# Substitutions in a minibinder against a DUF6036 domain

The target was a DUF6036 domain-containing protein from Thermoleophilia.

Target sequence: MAQARLRELIERLAAAEVEFVVVGGLAVNAWGHLRGTRDLDIVPDPAGENLERLATVLEALGGRVEVAEGRLGPSAIRTSLAADDRTLVATELAPVDVLQGHPQVPRFADLDRDAVDVDLGGVNVRVCSLDALRAMKQASNRPQDRDDLEALDVANS

Starting binder sequence: SRRERELKLQRMFRDFPNFASERFGMDPLTARNAFQIYLEIALAAGELPPDIRALYRAQREYVLPPPAPSPELLAAAEAYRELVR

Co-folded model of the target and the binder:
């Protein structure tokens, strides 16, 4: 059921016409490494109307912003997005990591330039390029990132 | 080990797009959707090697399902299924 909830989340964002590039675990899946992922990791178009559409969807899903002190209510979503902050949102469907303002993640315009359209689970989404995905994982360099890089190398050699 | 099984599946993800590009002129990301359709068909038919079957059965709950098969995707998946028999 975890994949059904993640698919529904993506469908809700697409239906609301939110513009974003998919990164992280789903991008790893798209580039040939089928491993479990339960989160949606995105970089949204920073245009104010797009961020408003994103916030509206996340609020409708009971979104709460994760911070060091706990969880902030839905009103914090708009505030954090408007501040160009990385915004980690717990929702009724799946966690959403909005990766704006993250030093190791490119801005939307840079990602979108080389992004590709992919049918993920019946929903057409923009996925970051393989080069961008690899660069982000090299910069992050956690054990999972190194495993992902090896698998992506094999899958795309 | 689990890592060895994962790498084996990754090699299949490499091999299928090469086949699909050569035979069907398919771009790599479309080919990966067709490969996931192949995995579903082969799982249902009992045709996956046991180690790959165990890994894919466990992981499929946590990955998005493939798109509904278009004729193009299905043709590639079925052709690969025949090739690897």
């Amino acid at each position: 059921m975890a994949q059904a909830r993640l698919r529904e989340l993506i469908e809700r964002l697409a239906a609301a016409e939110v513009e974003f590039v998919v990164v992280g675990g789903l991008a790893v899946n798209a580039w040939g490494h089928l491993r479990g992922t339960r989160d949606l990791d995105i970089v949204p178009d920073p245009a104010g109307e797009n961020l408003e559409r994103l916030a509206t969807v996340l609020e409708a899903l009971g979104g709460r912003v994760e911070v060091a002190e706990g969880r902030l209510g839905p009103s914090a979503i708009r505030t954090s997005l408007a501040a160009d902050d990385r915004t980690l949102v717990a929702t009724e469907l799946a966690p959403v990591d909005v990766l704006q303002g993250h030093p190791q993640v490119p801005r939307f315009a840079d990602l979108d330039r080389d992004a590709v359209d992919v049918d993920l689970g019946g929903v057409n989404v923009r996925v970051c390029s393989l080069d961008a995905l690899r660069a982000m994982k090299q910069a992050s360099n956690r054990p999972q990132d190194r495993d992902d890089l090896e698998a992506l190398d094999v899958a795309n050699s | 080990s689990r890592r060895e099984r994962e790498l084996k599946l990754q090699r299949m993800f490499r091999d299928f797009p090469n086949f699909a590009s050569e035979r069907f002129g398919m771009d790599p990301l479309t080919a990966r959707n067709a490969f996931q359709i192949y995995l579903e068909i082969a799982l249902a038919a009992g045709e996956l090697p046991p180690d790959i079957r165990a890994l894919y059965r466990a992981q499929r709950e946590y990955v998005l399902p493939p798109p509904a098969p278009s004729p193009e995707l299905l043709a590639a998946a079925e052709a690969y299924r025949e090739l690897v028999r």

All structures and binding changes described here were predicted by computation, not observed in experiments.

## Trial 1

The starting binder, the first baseline, received two substitutions: Gln59 to Met and Pro67 to His. Gln59, in helix 3, had hydrogen-bonded to the backbone of target Gly36, and Pro67, in the following loop, had rested against target Asp119.

The variant lost heavily to the baseline on predicted affinity. It could not be placed reliably on the target. Methionine cannot reproduce the amide's hydrogen bond, and histidine lacks proline's rigidity, so either change may have been responsible.

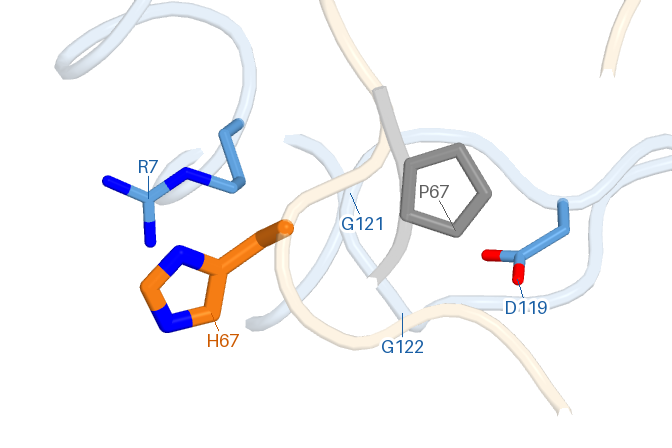
Pro67 to His near target Arg7 and Asp119, with the old side chain gray, the new one orange and target residues blue. Each close-up shows one of several predicted models, with close polar atoms joined by dashes; the description keeps to bonds found in a majority of the models.

## Trial 2

Binder Pro17 was changed to Lys and Leu29 to Gln. Pro17, in helix 1, had no lasting target contact, while Leu29, in helix 2, lay against target Trp31, Val116 and Val118.

The pair was predicted to be highly beneficial for binding and entered the baseline. Gln29 covered the same patch as leucine, and Lys17 grazed target Ala155, Asn156 and Ser157. Binder Phe13 and Arg32 also shifted contacts. Removing a helix-distorting proline may have helped, although neither substitution was tested alone.

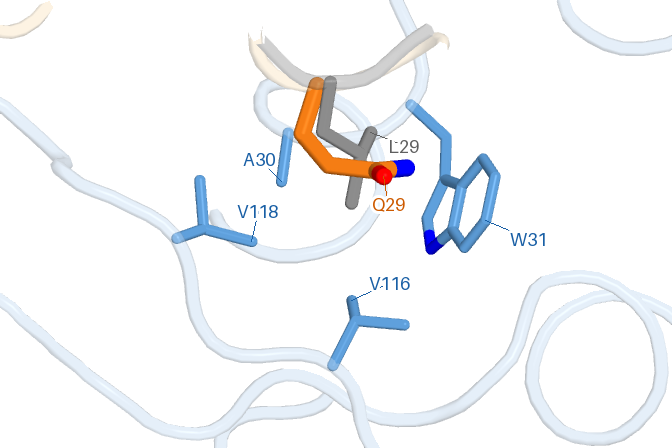
Leu29 to Gln beside target Trp31, Val116 and Val118.

## Trial 3

In the binder's loop, Tyr62 was changed to Glu and Val63 to Ile. Tyr62 had touched target Ala2 and Gly36 and paired backbones with Thr37. Val63 had contacted target Leu34.

According to the prediction, the binder became much better at holding the target, and both substitutions were kept. Glu62 preserved the backbone pairing, formed a salt bridge with target Arg38 and hydrogen-bonded through its backbone to target Gln3. Ile63 reached target Arg35 as well as Leu34. Fuller nonpolar packing, the charge pairing or both could explain the gain.

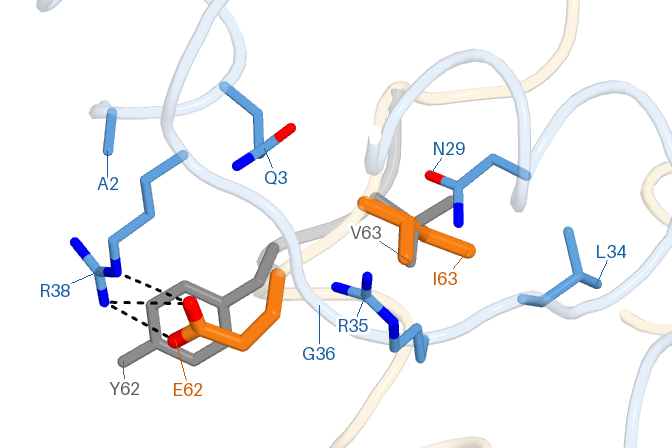
Tyr62 to Glu and Val63 to Ile near target Gln3, Leu34, Arg35 and Arg38.

## Trial 4

Binder Leu7 and Leu39 were each changed to Phe. Leu7, in helix 1, had leaned on target Glu150, and Leu39, in helix 2, had only brushed target Leu34.

In this binder, the substitutions sharply reduced predicted binding and were discarded. Phe7 touched target Glu150 and Val154, but Phe39 made no consistent contact, and the binder's loop lost hydrogen bonds to target Gln3. The bulky rings may have disturbed the seating of the helices.

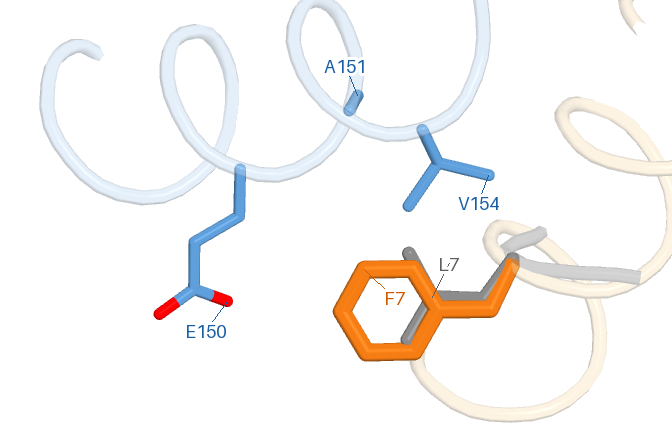
Leu7 to Phe beside target Glu150, Ala151 and Val154.

## Trial 5

In binder helix 1, Gln10 was changed to Arg and Arg11 to Lys. Gln10 had hydrogen-bonded to target His33 and nestled against it, Ala151 and Val154. Arg11 had also touched target Val154.

The result was a large loss of predicted affinity, and the baseline stood. Arg10 no longer engaged target His33, Lys11 scarcely reached Val154, and binder Arg3 and Leu7 lost contacts nearby. This site probably suited a neutral amide better than a long, charged side chain.

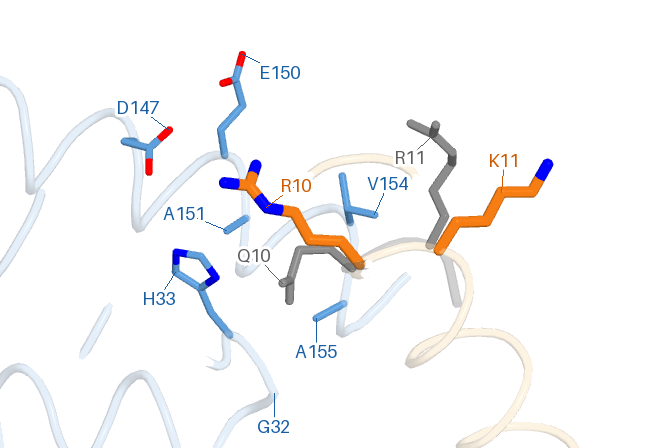
Gln10 to Arg and Arg11 to Lys near target His33, Ala151 and Val154.

## Trial 6

Binder Arg32 was changed to Lys and Pro67 to Asp. Arg32, in helix 2, had hydrogen-bonded to the backbone of target Asn29 and touched Ala30. Pro67 had lain against target Asp119.

Against the baseline, this variant lost badly on predicted affinity. Lys32 contacted target Asn29, Ala30 and Leu34 without the hydrogen bond, while Asp67 left target Asp119 for a salt bridge with Arg7. The new charge pair apparently could not offset what was given up, perhaps including proline's restraint on the loop.

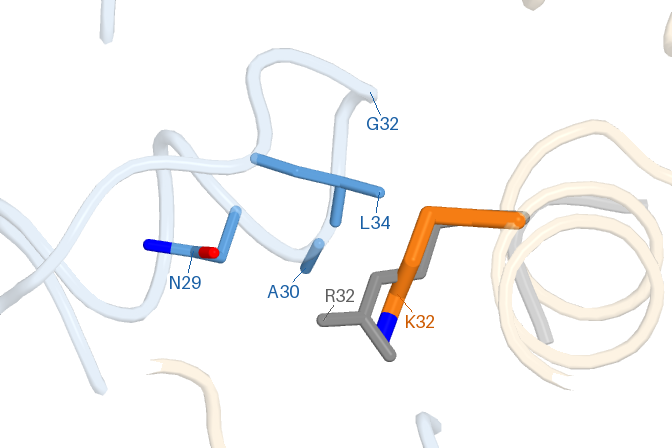
Arg32 to Lys beside target Asn29, Ala30 and Leu34.

## Trial 7

The binder substitutions were Gln29 to Ala, Glu62 to Tyr and Leu83 to Arg. Gln29 had covered target Trp31, Val116 and Val118, and Glu62 had bonded to target Gln3, Thr37 and Arg38. Leu83, in helix 4, had no regular target contact.

The set was predicted to be detrimental to binding and was dropped. Ala29 lost its patch, and Arg83 found no partner. Tyr62 kept the backbone pairing with target Thr37 and touched Arg38 without a salt bridge. Uncovering the hydrophobic patch was a plausible cause.

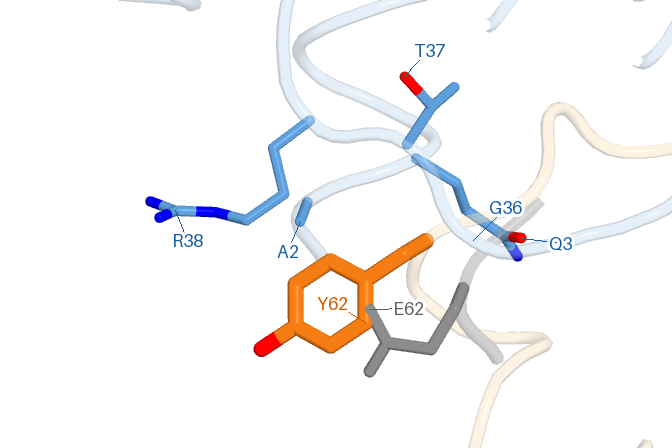
Glu62 to Tyr near target Ala2, Gly36, Thr37 and Arg38.

## Trial 8

Binder Lys17 was changed to Arg and Ile63 to Val. In the baseline, Lys17 touched target Asn156, and Ile63 sat against target Leu34 and Arg35.

According to the prediction, the binder became worse at holding the target, so neither change was kept. Arg17 added hydrogen bonds to the backbone of target Ala155 and Ser157. However, Val63 and binder Phe35 both lost contact with target Leu34, and binder Glu62 lost its salt bridge. Thinner packing around that leucine may have outweighed the added bonds.

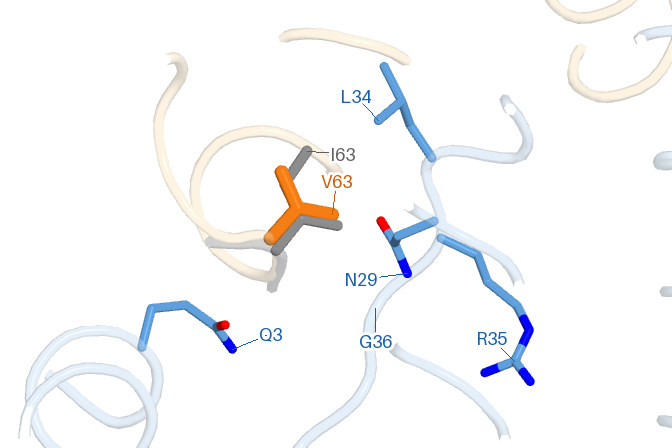
Ile63 to Val beside target Leu34, Arg35 and Gly36.

## Trial 9

Binder Phe13 was changed to Met and Leu39 to Gln. Phe13, in helix 1, had rested on target Gly32 and Ala155, while Leu39 lay at the fringe of target Leu34.

The substitutions greatly reduced predicted binding and were rejected. Met13 kept target Gly32 but traded Ala155 for Leu34, and Gln39 remained peripheral. Binder Phe35 again lost its contact, and Glu62 its salt bridge. A flat ring may fit better over the small target residues, or Leu39 may have supported the binder's fold.

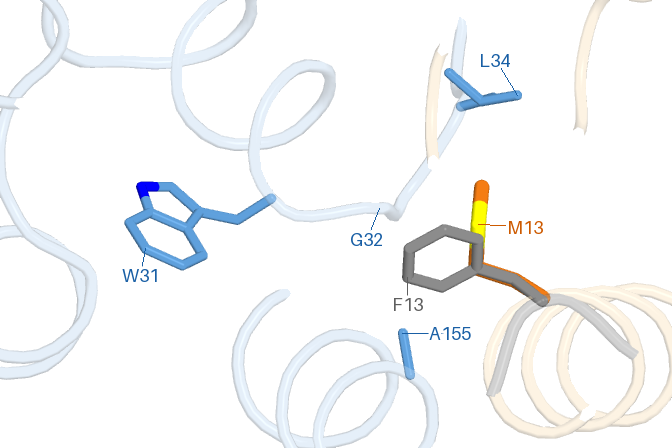
Phe13 to Met near target Gly32, Leu34 and Ala155.

## Trial 10

Binder Leu7 was changed to Val and Ile63 to Ser. Leu7 had contacted target Glu150, and Ile63 had contacted target Leu34 and Arg35.

The variant showed a steep loss of predicted affinity, leaving the baseline unchanged. Val7 no longer reached the target consistently, and Ser63 only skimmed target Asn29 and Leu34 through Gly36. Binder Gln10 and Arg11 also lost packing. Both replacements were smaller, which probably left the interface underfilled.

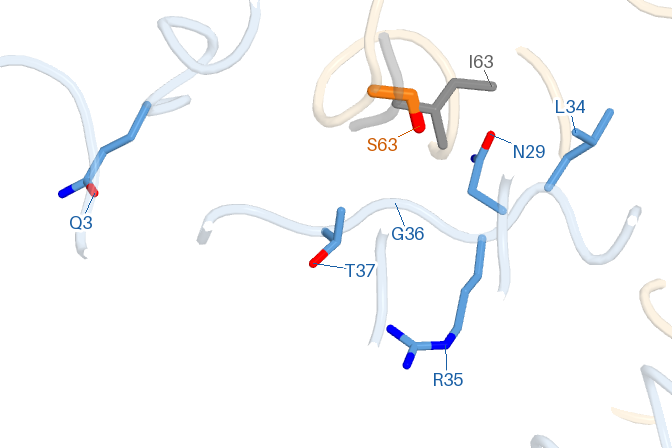
Ile63 to Ser near target Asn29, Leu34, Arg35 and Gly36.

## Trial 11

The binder substitutions were Gln10 to Lys, Arg14 to Glu and Ile63 to Asn. Gln10 had engaged target His33, Ala151 and Val154. Arg14, also in helix 1, had touched target Ala155 and Ser157, and Ile63 had covered target Leu34 and Arg35.

The variant fell far behind the baseline on predicted affinity. No dependable binding geometry emerged. Likely liabilities were a charge beside target His33, an acid near the target's terminal carboxylate and a polar group against Leu34, but their effects could not be separated.

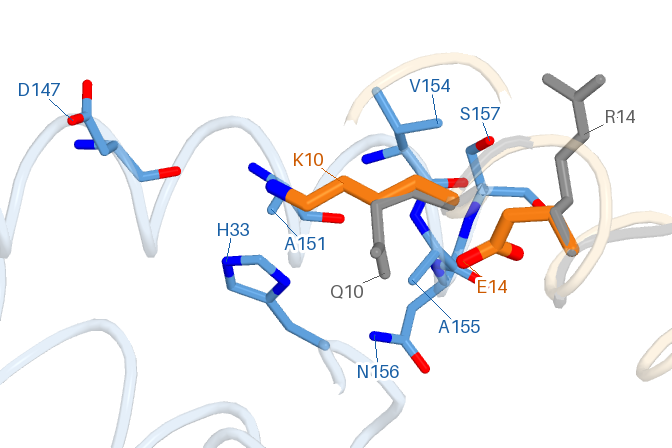
Gln10 to Lys and Arg14 to Glu, overlaid on the earlier design's pose, near target His33, Val154, Ala155 and Ser157.

## Trial 12

Binder Arg3 was changed to Tyr, Lys17 to Glu and Ile63 to Val. Arg3, early in helix 1, had formed a salt bridge with target Glu150 and a hydrogen bond to the backbone of Asp147. Lys17 had touched target Asn156, and Ile63 target Leu34 and Arg35.

The combination was predicted to be severely detrimental to binding and was set aside. Its position on the target was uncertain. Helix 1 had lost positive charge facing an acidic stretch of the target, which may have compounded the cost of shortening residue 63.

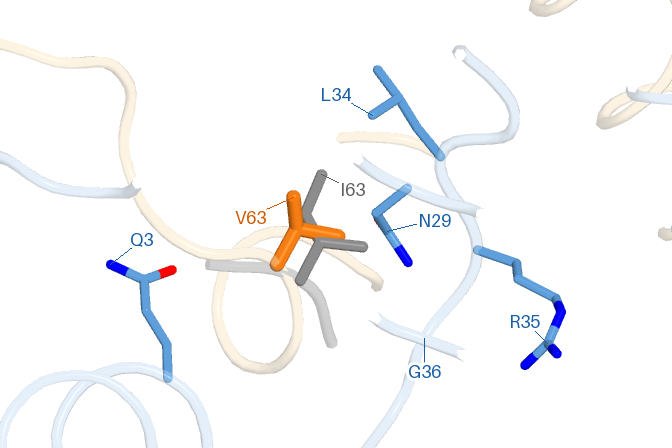
Ile63 to Val near target Asn29, Leu34 and Arg35.

## Trial 13

Binder Asn18 was changed to Asp, Phe19 to Leu and Arg32 to Val. In helix 1, Asn18 had grazed target Ser157, and Phe19 had no persistent target contact. Arg32 had engaged target Asn29 and Ala30.

According to the prediction, the binder became better at holding the target, and this variant became the baseline. Asp18 and Leu19 made no lasting contacts. Val32 and binder Gln36 both settled against target Leu34, and binder Glu62 gained packing against target Arg38. Better burial of the leucine was a reasonable explanation, though valine's contribution was not isolated.

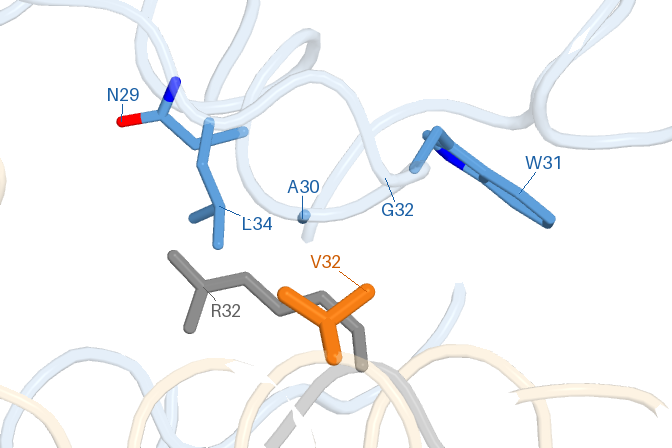
Arg32 to Val near target Asn29, Ala30 and Leu34.

## Trial 14

The binder substitutions were Arg11 to Lys, Phe35 to Met and Pro67 to Gly. Arg11 had touched target Val154, Phe35 in helix 2 had met target Leu34, and Pro67 had rested against target Asp119.

Together they drastically reduced predicted binding and were not retained. The variant had no trustworthy placement on the target. Glycine may have loosened the loop, and methionine may have covered target Leu34 less well than an aromatic ring.

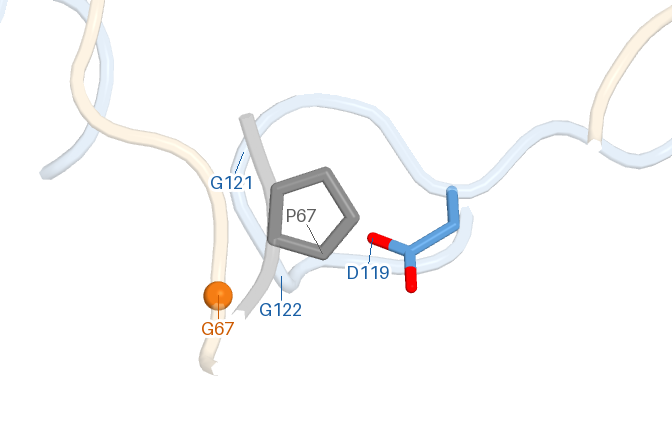
Pro67 to Gly, overlaid on the earlier design's pose, near target Asp119, Gly121 and Gly122.

## Trial 15

Binder Ile41, in helix 2, and Glu78, in helix 4, were each changed to Arg. Neither had made sustained contact with the target.

The outcome was near parity in predicted affinity, and the baseline was retained. Neither arginine engaged the target, which suggested that added positive charge mattered little away from the interface.

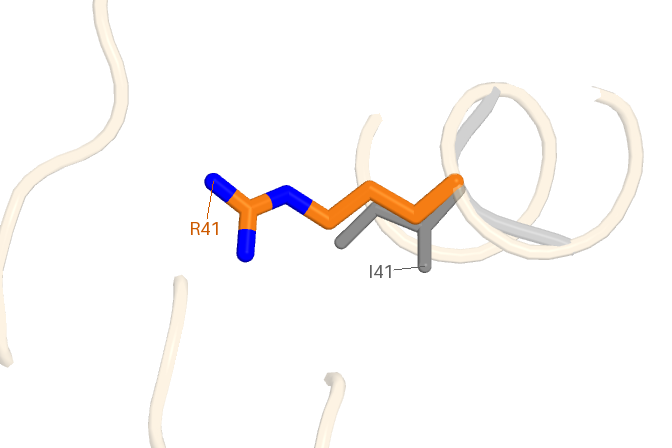
Ile41 to Arg, with no target residue close enough to be drawn.

## Trial 16

Binder Gln29 was changed to Leu and Glu62 to Gly. Gln29 had covered target Trp31, Val116 and Val118. Glu62 had touched target Gly36, formed a salt bridge with Arg38 and paired backbones with Thr37.

The variant roughly tied the baseline on predicted affinity and did not replace it. Leu29 occupied the same patch, while Gly62 kept only the backbone pairing. Unless opposing effects cancelled, leucine and glutamine were interchangeable and the salt bridge was dispensable. This pointed toward residues 17 and 63 as sources of the gains in trials 2 and 3.

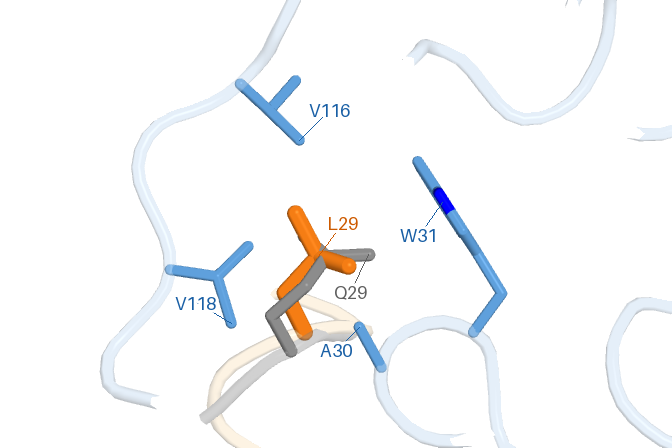
Gln29 to Leu beside target Trp31, Val116 and Val118.

## Trial 17

In the binder's loop, Glu62 was changed to Leu, Ile63 to Tyr and Pro65 to His. Glu62 had engaged target Gly36, Thr37 and Arg38, Ile63 had contacted target Leu34 and Arg35, and Pro65 had touched target Gln3.

The set was predicted to be strongly detrimental to binding and was discarded. Tyr63 hydrogen-bonded to the backbone of target Leu34, and His65 to target Gln3. However, Leu62 lost the salt bridge and the backbone pairing, and binder Val32 lost contact with target Leu34. The larger residues may have pushed the loop out of register.

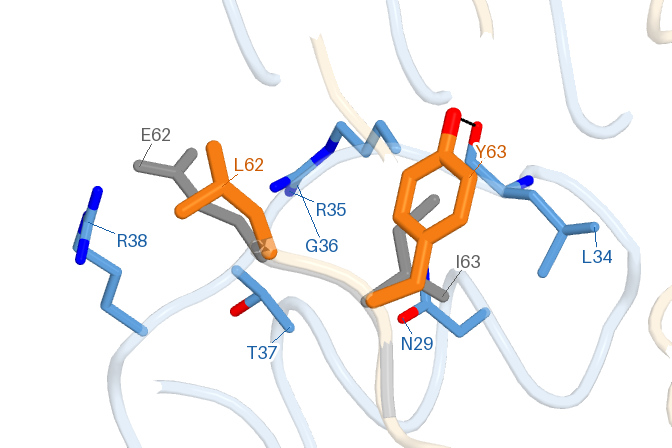
Glu62 to Leu and Ile63 to Tyr along target Leu34 through Arg38.

## The final design and the target's preferences

The best design came from trial 13 and was predicted to bind far better than the start, with a confidently modelled interface. It carried Lys17, Asp18, Leu19, Gln29, Val32, Glu62 and Ile63.

Final binder sequence: SRRERELKLQRMFRDFKDLASERFGMDPQTAVNAFQIYLEIALAAGELPPDIRALYRAQREEILPPPAPSPELLAAAEAYRELVR

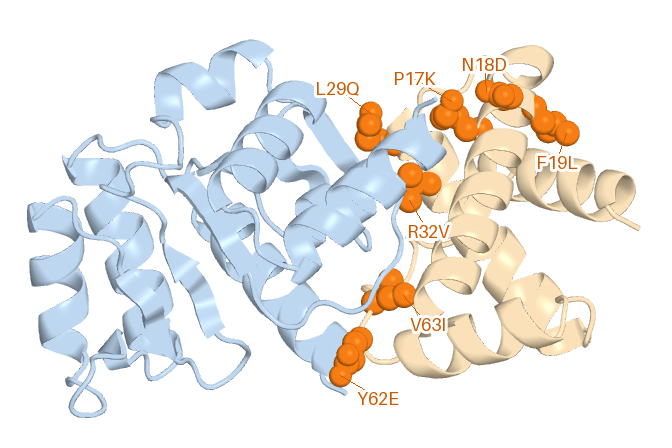
The final complex, with the target pale blue, the binder pale orange and side chains differing from the start as orange spheres.

Because substitutions always came in groups, the preferences at single positions remained inferences. The predictions favored enclosing target Leu34 with binder Val32, Phe35, Gln36 and Ile63. Position 63 called for a medium-sized hydrophobic side chain, since every variant with a smaller, polar or aromatic replacement for isoleucine fared worse.

Along binder helix 1, they favored a positive Arg3 facing target Asp147 and Glu150, leucine at 7, neutral Gln10 at target His33 and aromatic Phe13 over target Gly32 and Ala155. Arginines at 11 and 14 lined the target's C-terminal end, with lysine favored over proline at 17. Binder position 29 needed enough length to cover target Trp31, Val116 and Val118, which glutamine or leucine supplied.

In the binder's loop, the backbone pairing of residue 62 with target Thr37 appeared to matter more than its charge. Binder Gln59, Leu64, Pro65 and Pro67 completed this side of the interface. The predictions argued against placing a charge at position 10, replacing Pro67, altering Leu7 or Leu39, or giving up close packing for an extra hydrogen bond or salt bridge.